The target was a cysteine-rich CPCC domain-containing protein from Xanthomonadales.

Target sequence: MGWFDRLGKPRKVPHWRQFRDRFFCPCCDLPTLRSRGSFGICTICFWEDDGQDSADADEVRGGPNHDYSLTEARRNFAAHRTLYRPEDRRAFARKMERDAHKVVVIAALRRALQSNSLDDWAAAQQAKAEFDTAILGDAQ

Starting nanobody binder, numbered sequentially along the chain: QVQLQESGGGLVQAGGSLRLSCAASGSISSNSLKTWYRQAPGKQREWVATMNSNTLRVYASSVEGRFTLSRDNAKNTVYLQMNSLKPEDTAVYYCNLIKRKHSYWGQGTQVTVSS

This is the structural model for those sequences.
């Protein structure tokens, strides 16, 4: 199914990668999003999904992801587990504890992807829910 | 307020084993992350291993296969079993507990691995 751009033309909908009831975040490549192109924020890498993906990854759109391209965001996530540069004031949680929490959630999601088991997916969903709760309850 | 106390450190020859304990003054069973860090002289503190409130355990690549996390909820204690120890494992080991919104640290226990 496509959706329409502002000129009334059908938008080409890429083949969005999915796992269970989630879509993959284009920045961290984890199944964290409920939909694509709906401006949902991935709580793992903080990329706000404006629909950008590999085909236009080098573009800096200037929208919700500011002066970051997806290419840079991917590089930053690989290095620091966030889209942000280390010096960015919007950088989330530079504390070791939040990083350790992300490591658990990332590992749980990757295990579920490898095993394709419902038990591993349930464990990953629980781990992510605990992480999301901690982020909302503790800005640091 | 949770207090943590690490123990079990010491001097051991390379190839040997040690079990570190982290005893908590409160429950560790619900909605908590239990993490070991270590800090070698002149280096920054580095992540070693983390377990969540359920079955997930994640290890740094440098220790995977040699170190094992476990817990005893009745004793509110987390363990780090360290096997096949190397001189590079020499460090002060710190236990960290994140429960709800709070992060708690122990004072550390010294592990020294001689060649």
């Amino acid at each position: 199914m496509g959706w329409f751009d502002r000129l009334g033309k059908p938008r080409k909908v890429p083949h969005w990668r999915q796992f269970r009831d989630r879509f993959f975040c284009p920045c961290c490549d984890l199944p964290t999003l409920r939909s694509r192109g709906s401006f949902g924020i991935c709580t793992i890498c903080f990329w706000e999904d404006d629909g950008q993906d590999s085909a236009d990854a080098d573009e800096v759109r200037g929208g919700p992801n500011h002066d970051y391209s997806l290419t840079e965001a991917r590089r930053n996530f690989a290095a620091h587990r966030t889209l942000y540069r280390p010096e960015d004031r919007r950088a989330f949680a530079r504390k070791m504890e939040r990083d350790a929490h992300k490591v658990v959630v990332i590992a749980a999601l990757r295990r579920a992807l490898q095993s394709n088991s419902l038990d591993d997916w349930a464990a990953a969903q629980q781990a992510k829910a605990e992480f999301d709760t901690a982020i909302l309850g503790d800005a640091q | 307020q949770v207090q943590l106390q690490e123990s079990g450190g010491g001097l051991v020859q390379a190839g040997g084993s040690l079990r570190l304990s982290c005893a908590a003054s409160g429950s560790i069973s619900s909605n908590s992350l239990k993490t070991w860090y270590r800090q070698a002289p002149g280096k920054q503190r580095e992540w070693v291993a983390t377990m969540n409130s359920n079955t997930l355990r994640v290890y740094a690549s440098s220790v995977e296969g040699r170190f094992t996390l476990s817990r005893d909820n009745a004793k509110n204690t987390v363990y780090l079993q360290m096997n096949s120890l190397k001189p590079e494992d020499t460090a002060v080991y710190y236990c960290n507990l994140i429960k709800r919104k709070h992060s708690y640290w122990g004072q550390g226990t010294q592990v020294t691995v001689s060649s």

All structures and effects on binding were predicted by computation, and none was measured by experiment.

## Round 1

Carrying glycine in place of Arg100 in CDR3, the binder was predicted to bind about as well as the starting design. Neither residue made steady contact with the target, which may explain why the long, charged side chain was dispensable. Elsewhere, small gains and losses included the loss of a hydrogen bond from binder Trp105 to target Glu97. The edit was not kept.

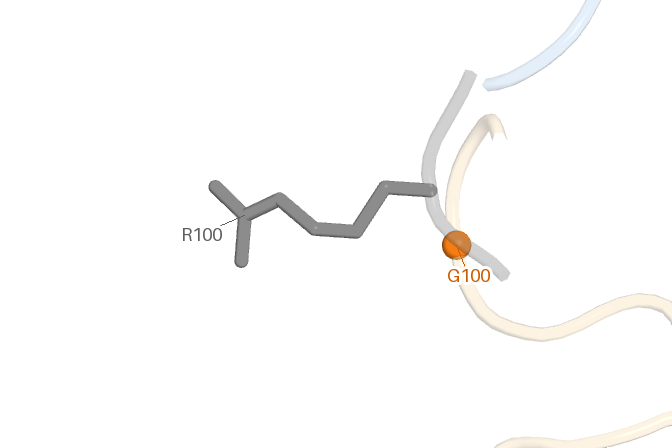
Glycine in place of Arg100, with the old side chain gray and the new residue orange; target residues, blue in the close-ups, are too distant to be drawn here. In every panel, a dashed line is a polar contact in that particular model; only those that persist from model to model count as bonds in the text.

## Round 2

Isoleucine in place of Ser103 in CDR3 was likely neutral for binding relative to the starting design, still the best so far. The serine had formed a hydrogen bond to target Glu97, whereas isoleucine only grazed Glu97 and His101. The binder shifted, and its Tyr37 and Arg45 stopped packing against target Met96. These losses did not explain the even outcome, and the edit was set aside.

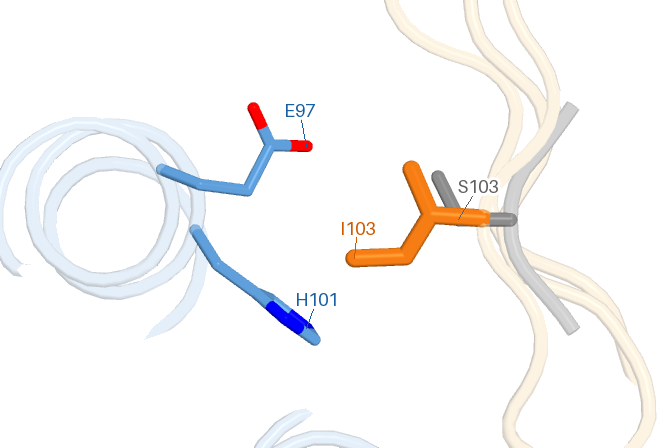
Isoleucine in place of Ser103 near target Glu97 and His101, with the old binder laid onto the new pose.

## Round 3

When threonine in place of Ser53 and isoleucine in place of Val58 were introduced in CDR2, the predicted complex was far weaker. Ser53 had hydrogen-bonded to target Glu130, and Val58 had rested against Val103, Val104 and Ala107 on a target helix. The variant could not be placed on the target with confidence. Each edit added one carbon, so crowding was plausible, but neither could be singled out. Both were dropped.

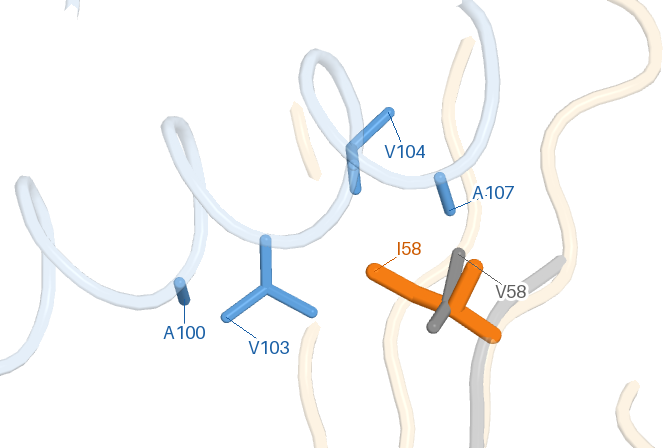
Isoleucine in place of Val58 near target Val103, Val104 and Ala107, with the variant laid onto the earlier pose.

## Round 4

Methionine in place of both Thr50 and Asn52 in CDR2 produced much looser predicted binding than the best design so far. Thr50 had packed against target Val104, while Asn52 had lightly touched Val104 and Ala127. No reliable binding arrangement emerged. Although methionine generally suits nonpolar surfaces, two long side chains may not have fitted where short polar ones had sat. The pair was discarded.

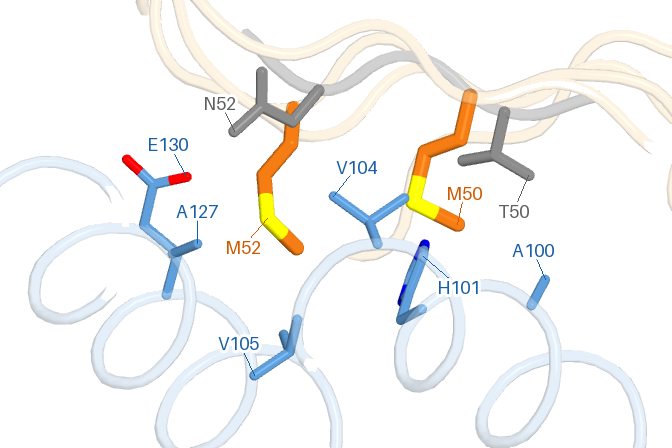
Methionine in place of Thr50 and Asn52, near target His101, Val104, Ala127 and Glu130.

## Round 5

Carrying isoleucine in place of Leu56 in CDR2 and arginine in place of Lys101 in CDR3, the binder was improved in predicted binding. Ile56 covered the same nonpolar target residues as leucine, Val104 and Ala108. Arg101 kept the lysine's contact with target Gly137 and added a hydrogen bond through its backbone to target Arg94. That bond may have helped, although the two edits were not tested separately. Both were carried forward in the new best design so far.

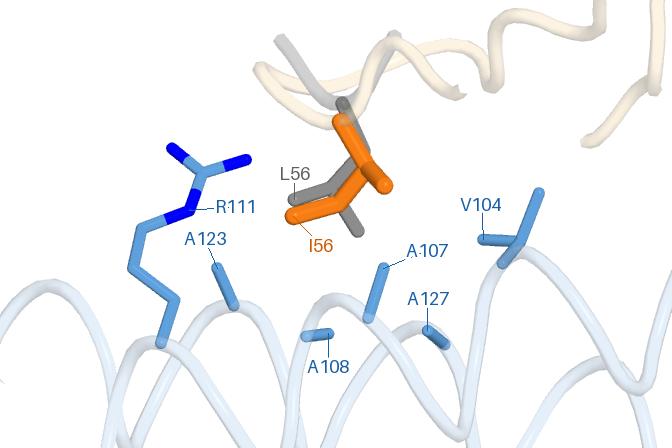
Isoleucine in place of Leu56, near target Val104, Ala107 and Ala108.

## Round 6

Serine in place of Asn31 in CDR1 was likely beneficial for binding, relative to the best design so far. Asn31 had only brushed target Glu130, and serine made no lasting contact. However, binder Ser53 regained its hydrogen bond to Glu130, seen in the starting design but absent after round 5. The smaller residue may therefore have acted indirectly, letting CDR2 settle against the target. The edit was kept.

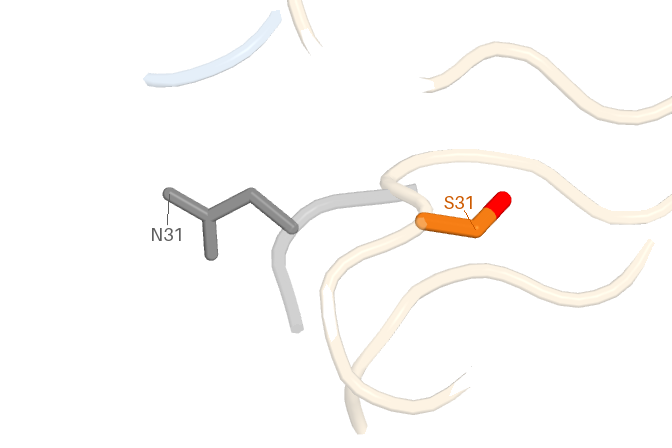
Serine in place of Asn31, with the old binder laid onto the new pose and no target residue near enough to draw.

## Round 7

When isoleucine in place of Ser103 was introduced into the round 6 design, the modelled complex was weaker. Serine had both packed against target Glu97 and hydrogen-bonded to it, while isoleucine, lacking a hydroxyl, made only glancing contact. Hydrogen bonds from binder Tyr37 to the target Met96 backbone and from binder Trp105 to Glu97 also disappeared. Given the neutral result in round 2, the cost seemed to depend on the surrounding interface. Serine was retained.

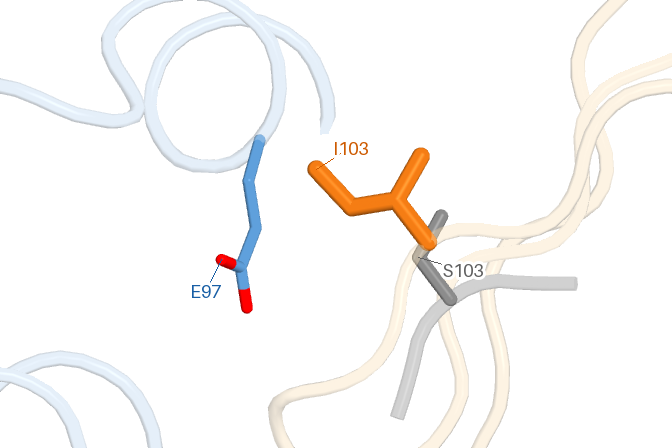
Isoleucine in place of Ser103, beside target Glu97.

## Round 8

Leucine in place of Ile98 and aspartate in place of Ser103, both in CDR3, produced far looser predicted binding than the best design so far. Leu98 packed against target His101 instead of Glu97. Asp103 formed a salt bridge with target Arg94, but replaced the serine's hydrogen bond with a negative charge close to Glu97. Binder Trp105 also lost its bond to that glutamate. Repulsion may have outweighed the salt bridge, though the leucine could also have contributed. Neither edit was kept.

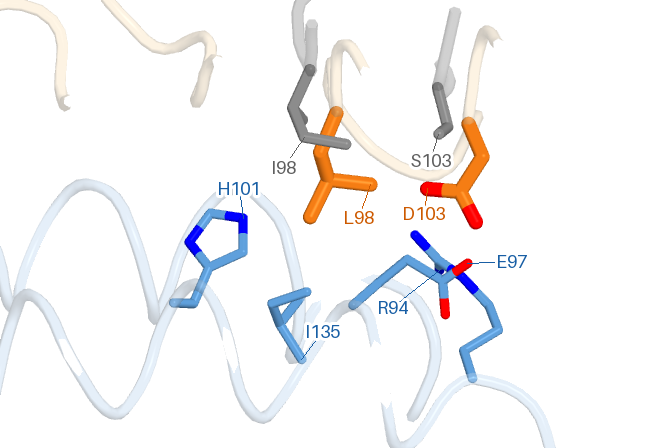
Leucine in place of Ile98 and aspartate in place of Ser103, near target Arg94, Glu97 and His101.

## Round 9

Carrying phenylalanine in place of Thr50 and aspartate in place of Asn54 in CDR2, the binder was severely impaired in predicted binding. Thr50 had lain against target Val104, and Asn54 had hydrogen-bonded to target Gln126. The variant's position on the target was too uncertain to assign contacts. The ring may have been too bulky, or exchanging a neutral amide for a charge may have disturbed the bond to Gln126. Both edits were rejected.

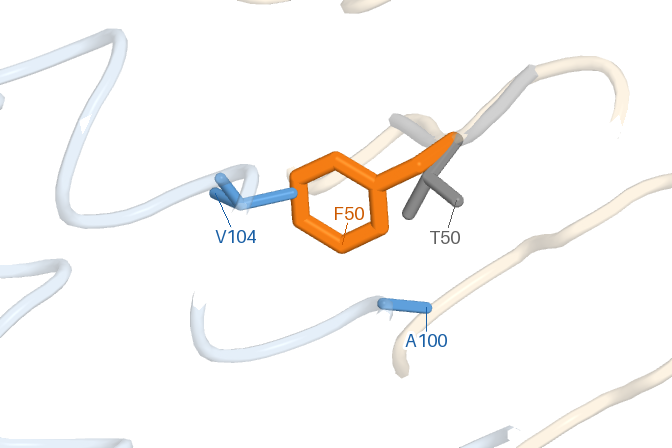
Phenylalanine in place of Thr50 near target Ala100 and Val104, with the variant laid onto the earlier pose.

## Round 10

Isoleucine in place of Leu33 in CDR1, together with asparagine in place of Thr50, was likely very detrimental to binding. Leu33 had packed against target His101 and Thr50 against Val104, and again no dependable complex was obtained. Like methionine and phenylalanine, asparagine lacks threonine's compact branched shape, which may have suited Val104. However, every replacement of Thr50 had come with a second edit, so its role was not isolated. The round 6 design remained the best so far.

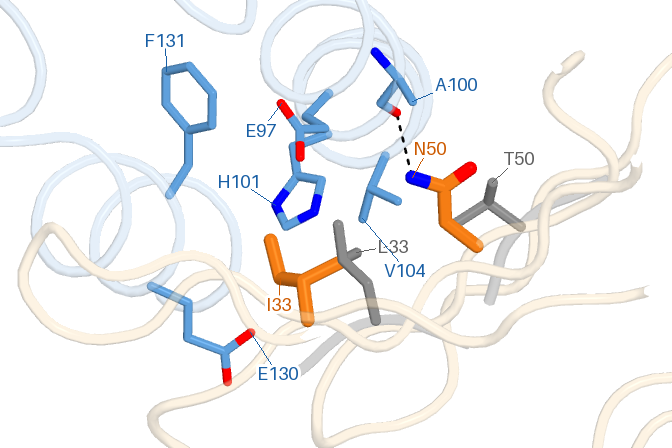
Isoleucine in place of Leu33 and asparagine in place of Thr50, near target Ala100, His101 and Val104.

## Round 11

When threonine in place of Ser32 was introduced in CDR1, the predicted complex was essentially no different. Serine had made marginal contact with target Glu130, and threonine made no consistent contact, while binder Val58 gained packing against target Ala107. The extra methyl group apparently mattered little at this edge of the interface. The edit was not adopted.

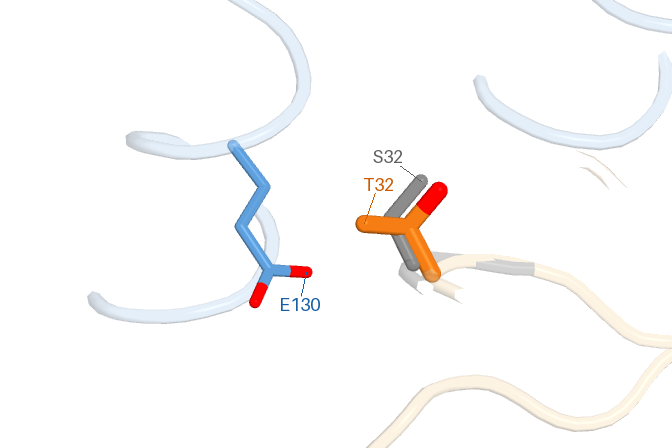
Threonine in place of Ser32, near target Glu130.

## Round 12

Arginine in place of Ile98 produced much looser predicted binding than the best design so far. Isoleucine had packed against target Glu97. Arginine gave up that contact and formed a salt bridge with target Asp138, which brought its positive charge near target Arg94. As in round 8, a new salt bridge came with a like-charge neighbor and with position 98 leaving Glu97, and either may have been costly. The edit was dropped.

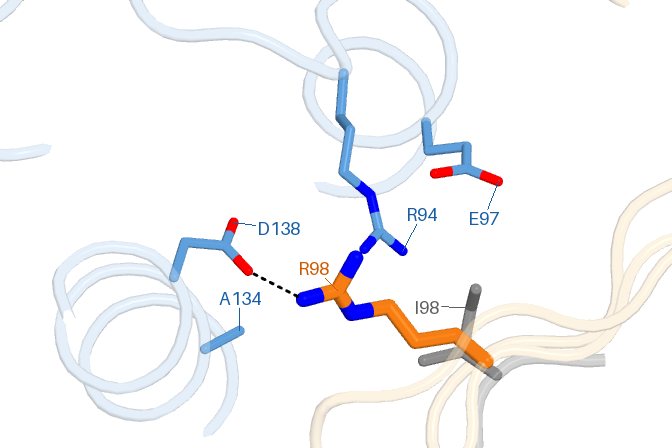
Arginine in place of Ile98, among target Arg94, Glu97, Ala134 and Asp138.

## Round 13

Carrying glutamine in place of Ile98, the binder was predicted to bind better than the best design so far. Unlike leucine and arginine, glutamine preserved the packing against target Glu97, and it added a hydrogen bond to that residue's backbone. An uncharged amide thus appeared to suit a site flanked by both charges.

Binder Leu33 also gained contact with target Ala100. Binder Arg101 exchanged its contact with target Gly137 for a hydrogen bond to the Leu136 backbone, while coming close to the like-charged Arg94. Binder Trp105 lost its bond to Glu97. The edit was carried forward.

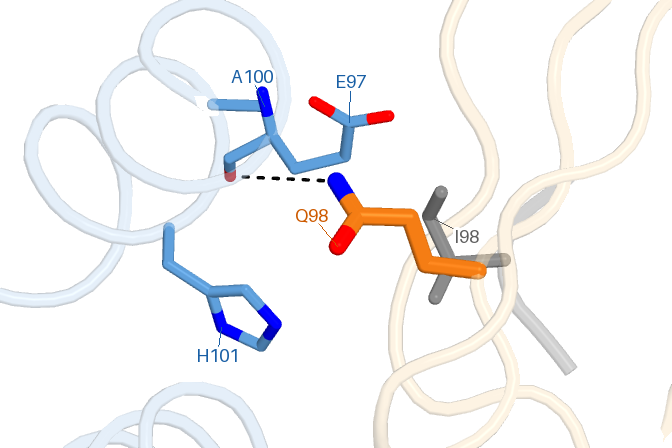
Glutamine in place of Ile98, near target Glu97, Ala100 and His101.

## Round 14

Isoleucine in place of Ser103, now alongside Gln98, was likely detrimental to binding relative to the best design so far. Isoleucine packed against target Glu97 but could not reproduce the serine's hydrogen bond. Binder Arg101 moved away from target Arg94, but also lost its bond to the Leu136 backbone and a salt bridge with Asp138. In this design, the serine may have helped hold CDR3 in position. It was retained.

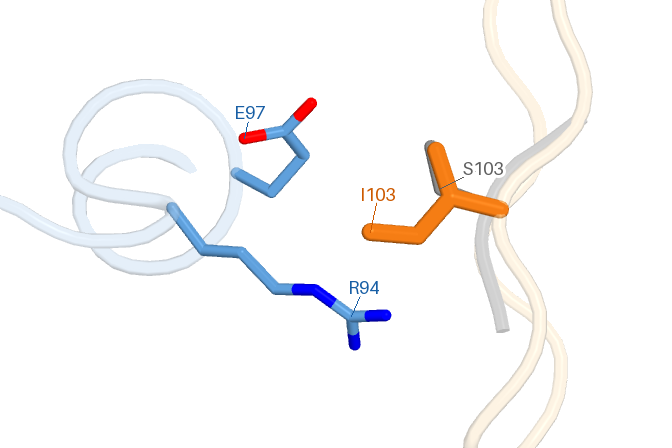
Isoleucine in place of Ser103, near target Arg94 and Glu97.

## Round 15

When valine in place of Asn52 was introduced, the predicted complex was far weaker. Asn52 had packed against target Val104, and the variant gave no trustworthy placement. That contact alone did not explain the loss, since valine should suit a nonpolar neighbor. Both valine and the methionine of round 4 removed the amide, which may have supported the shape of CDR2. The edit was rejected.

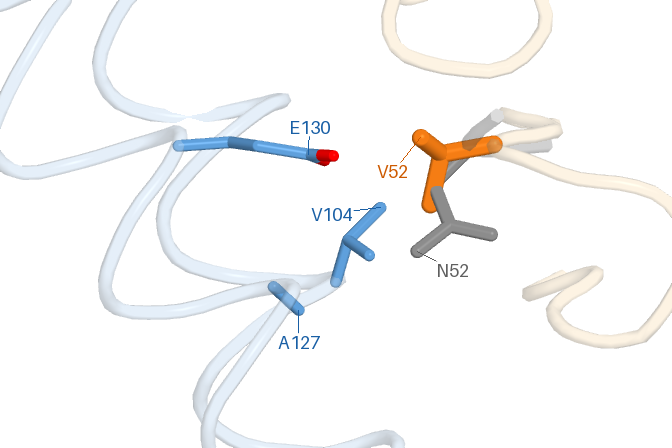
Valine in place of Asn52, near target Val104, Ala127 and Glu130.

## The resulting design

The best design overall came from round 13 and carried Ser31, Ile56, Gln98 and Arg101. It was predicted to bind far better than the starting design, with moderate confidence in the modelled interface.

Final sequence: QVQLQESGGGLVQAGGSLRLSCAASGSISSSSLKTWYRQAPGKQREWVATMNSNTIRVYASSVEGRFTLSRDNAKNTVYLQMNSLKPEDTAVYYCNLQKRRHSYWGQGTQVTVSS

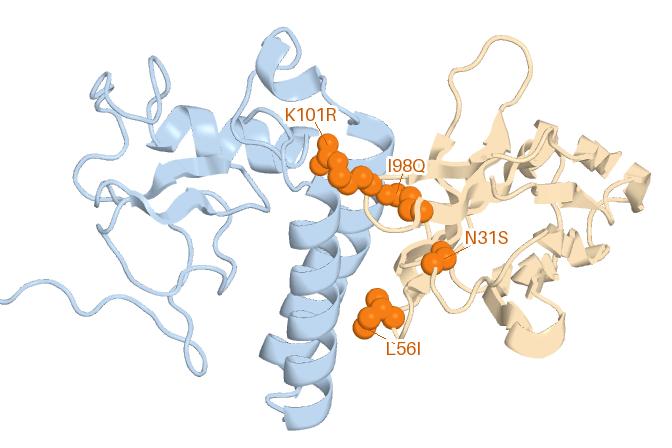
The final complex, with the target pale blue, the binder pale orange and the side chains that differ from the start as orange spheres.

## What the predictions favored

Along the target helix from Met96 to Ala108, the predictions favored mostly nonpolar packing. Binder Tyr37 and Trp105 met Met96, Leu33 met Ala100 and His101, and Trp47 met Val103. The compact binder residues Thr50, Asn52, Ile56 and Val58 surrounded Val104.

The target's polar sites favored uncharged hydrogen-bonding partners: binder Gln98 and Ser103 at Glu97, Ser53 at Gln126 and Glu130, and Asn54 at Gln126. Binder Arg101 reached the target loop at Leu136 and Asp138, and the small serine was preferred to asparagine at binder position 31.

The predictions argued against arginine at binder position 98, isoleucine at 103 in the improved designs, and valine at 52. Less certainly, because these edits came in pairs, they disfavored replacing Thr50, enlarging Ser53 or Val58, and placing an acidic side chain beside target Glu97.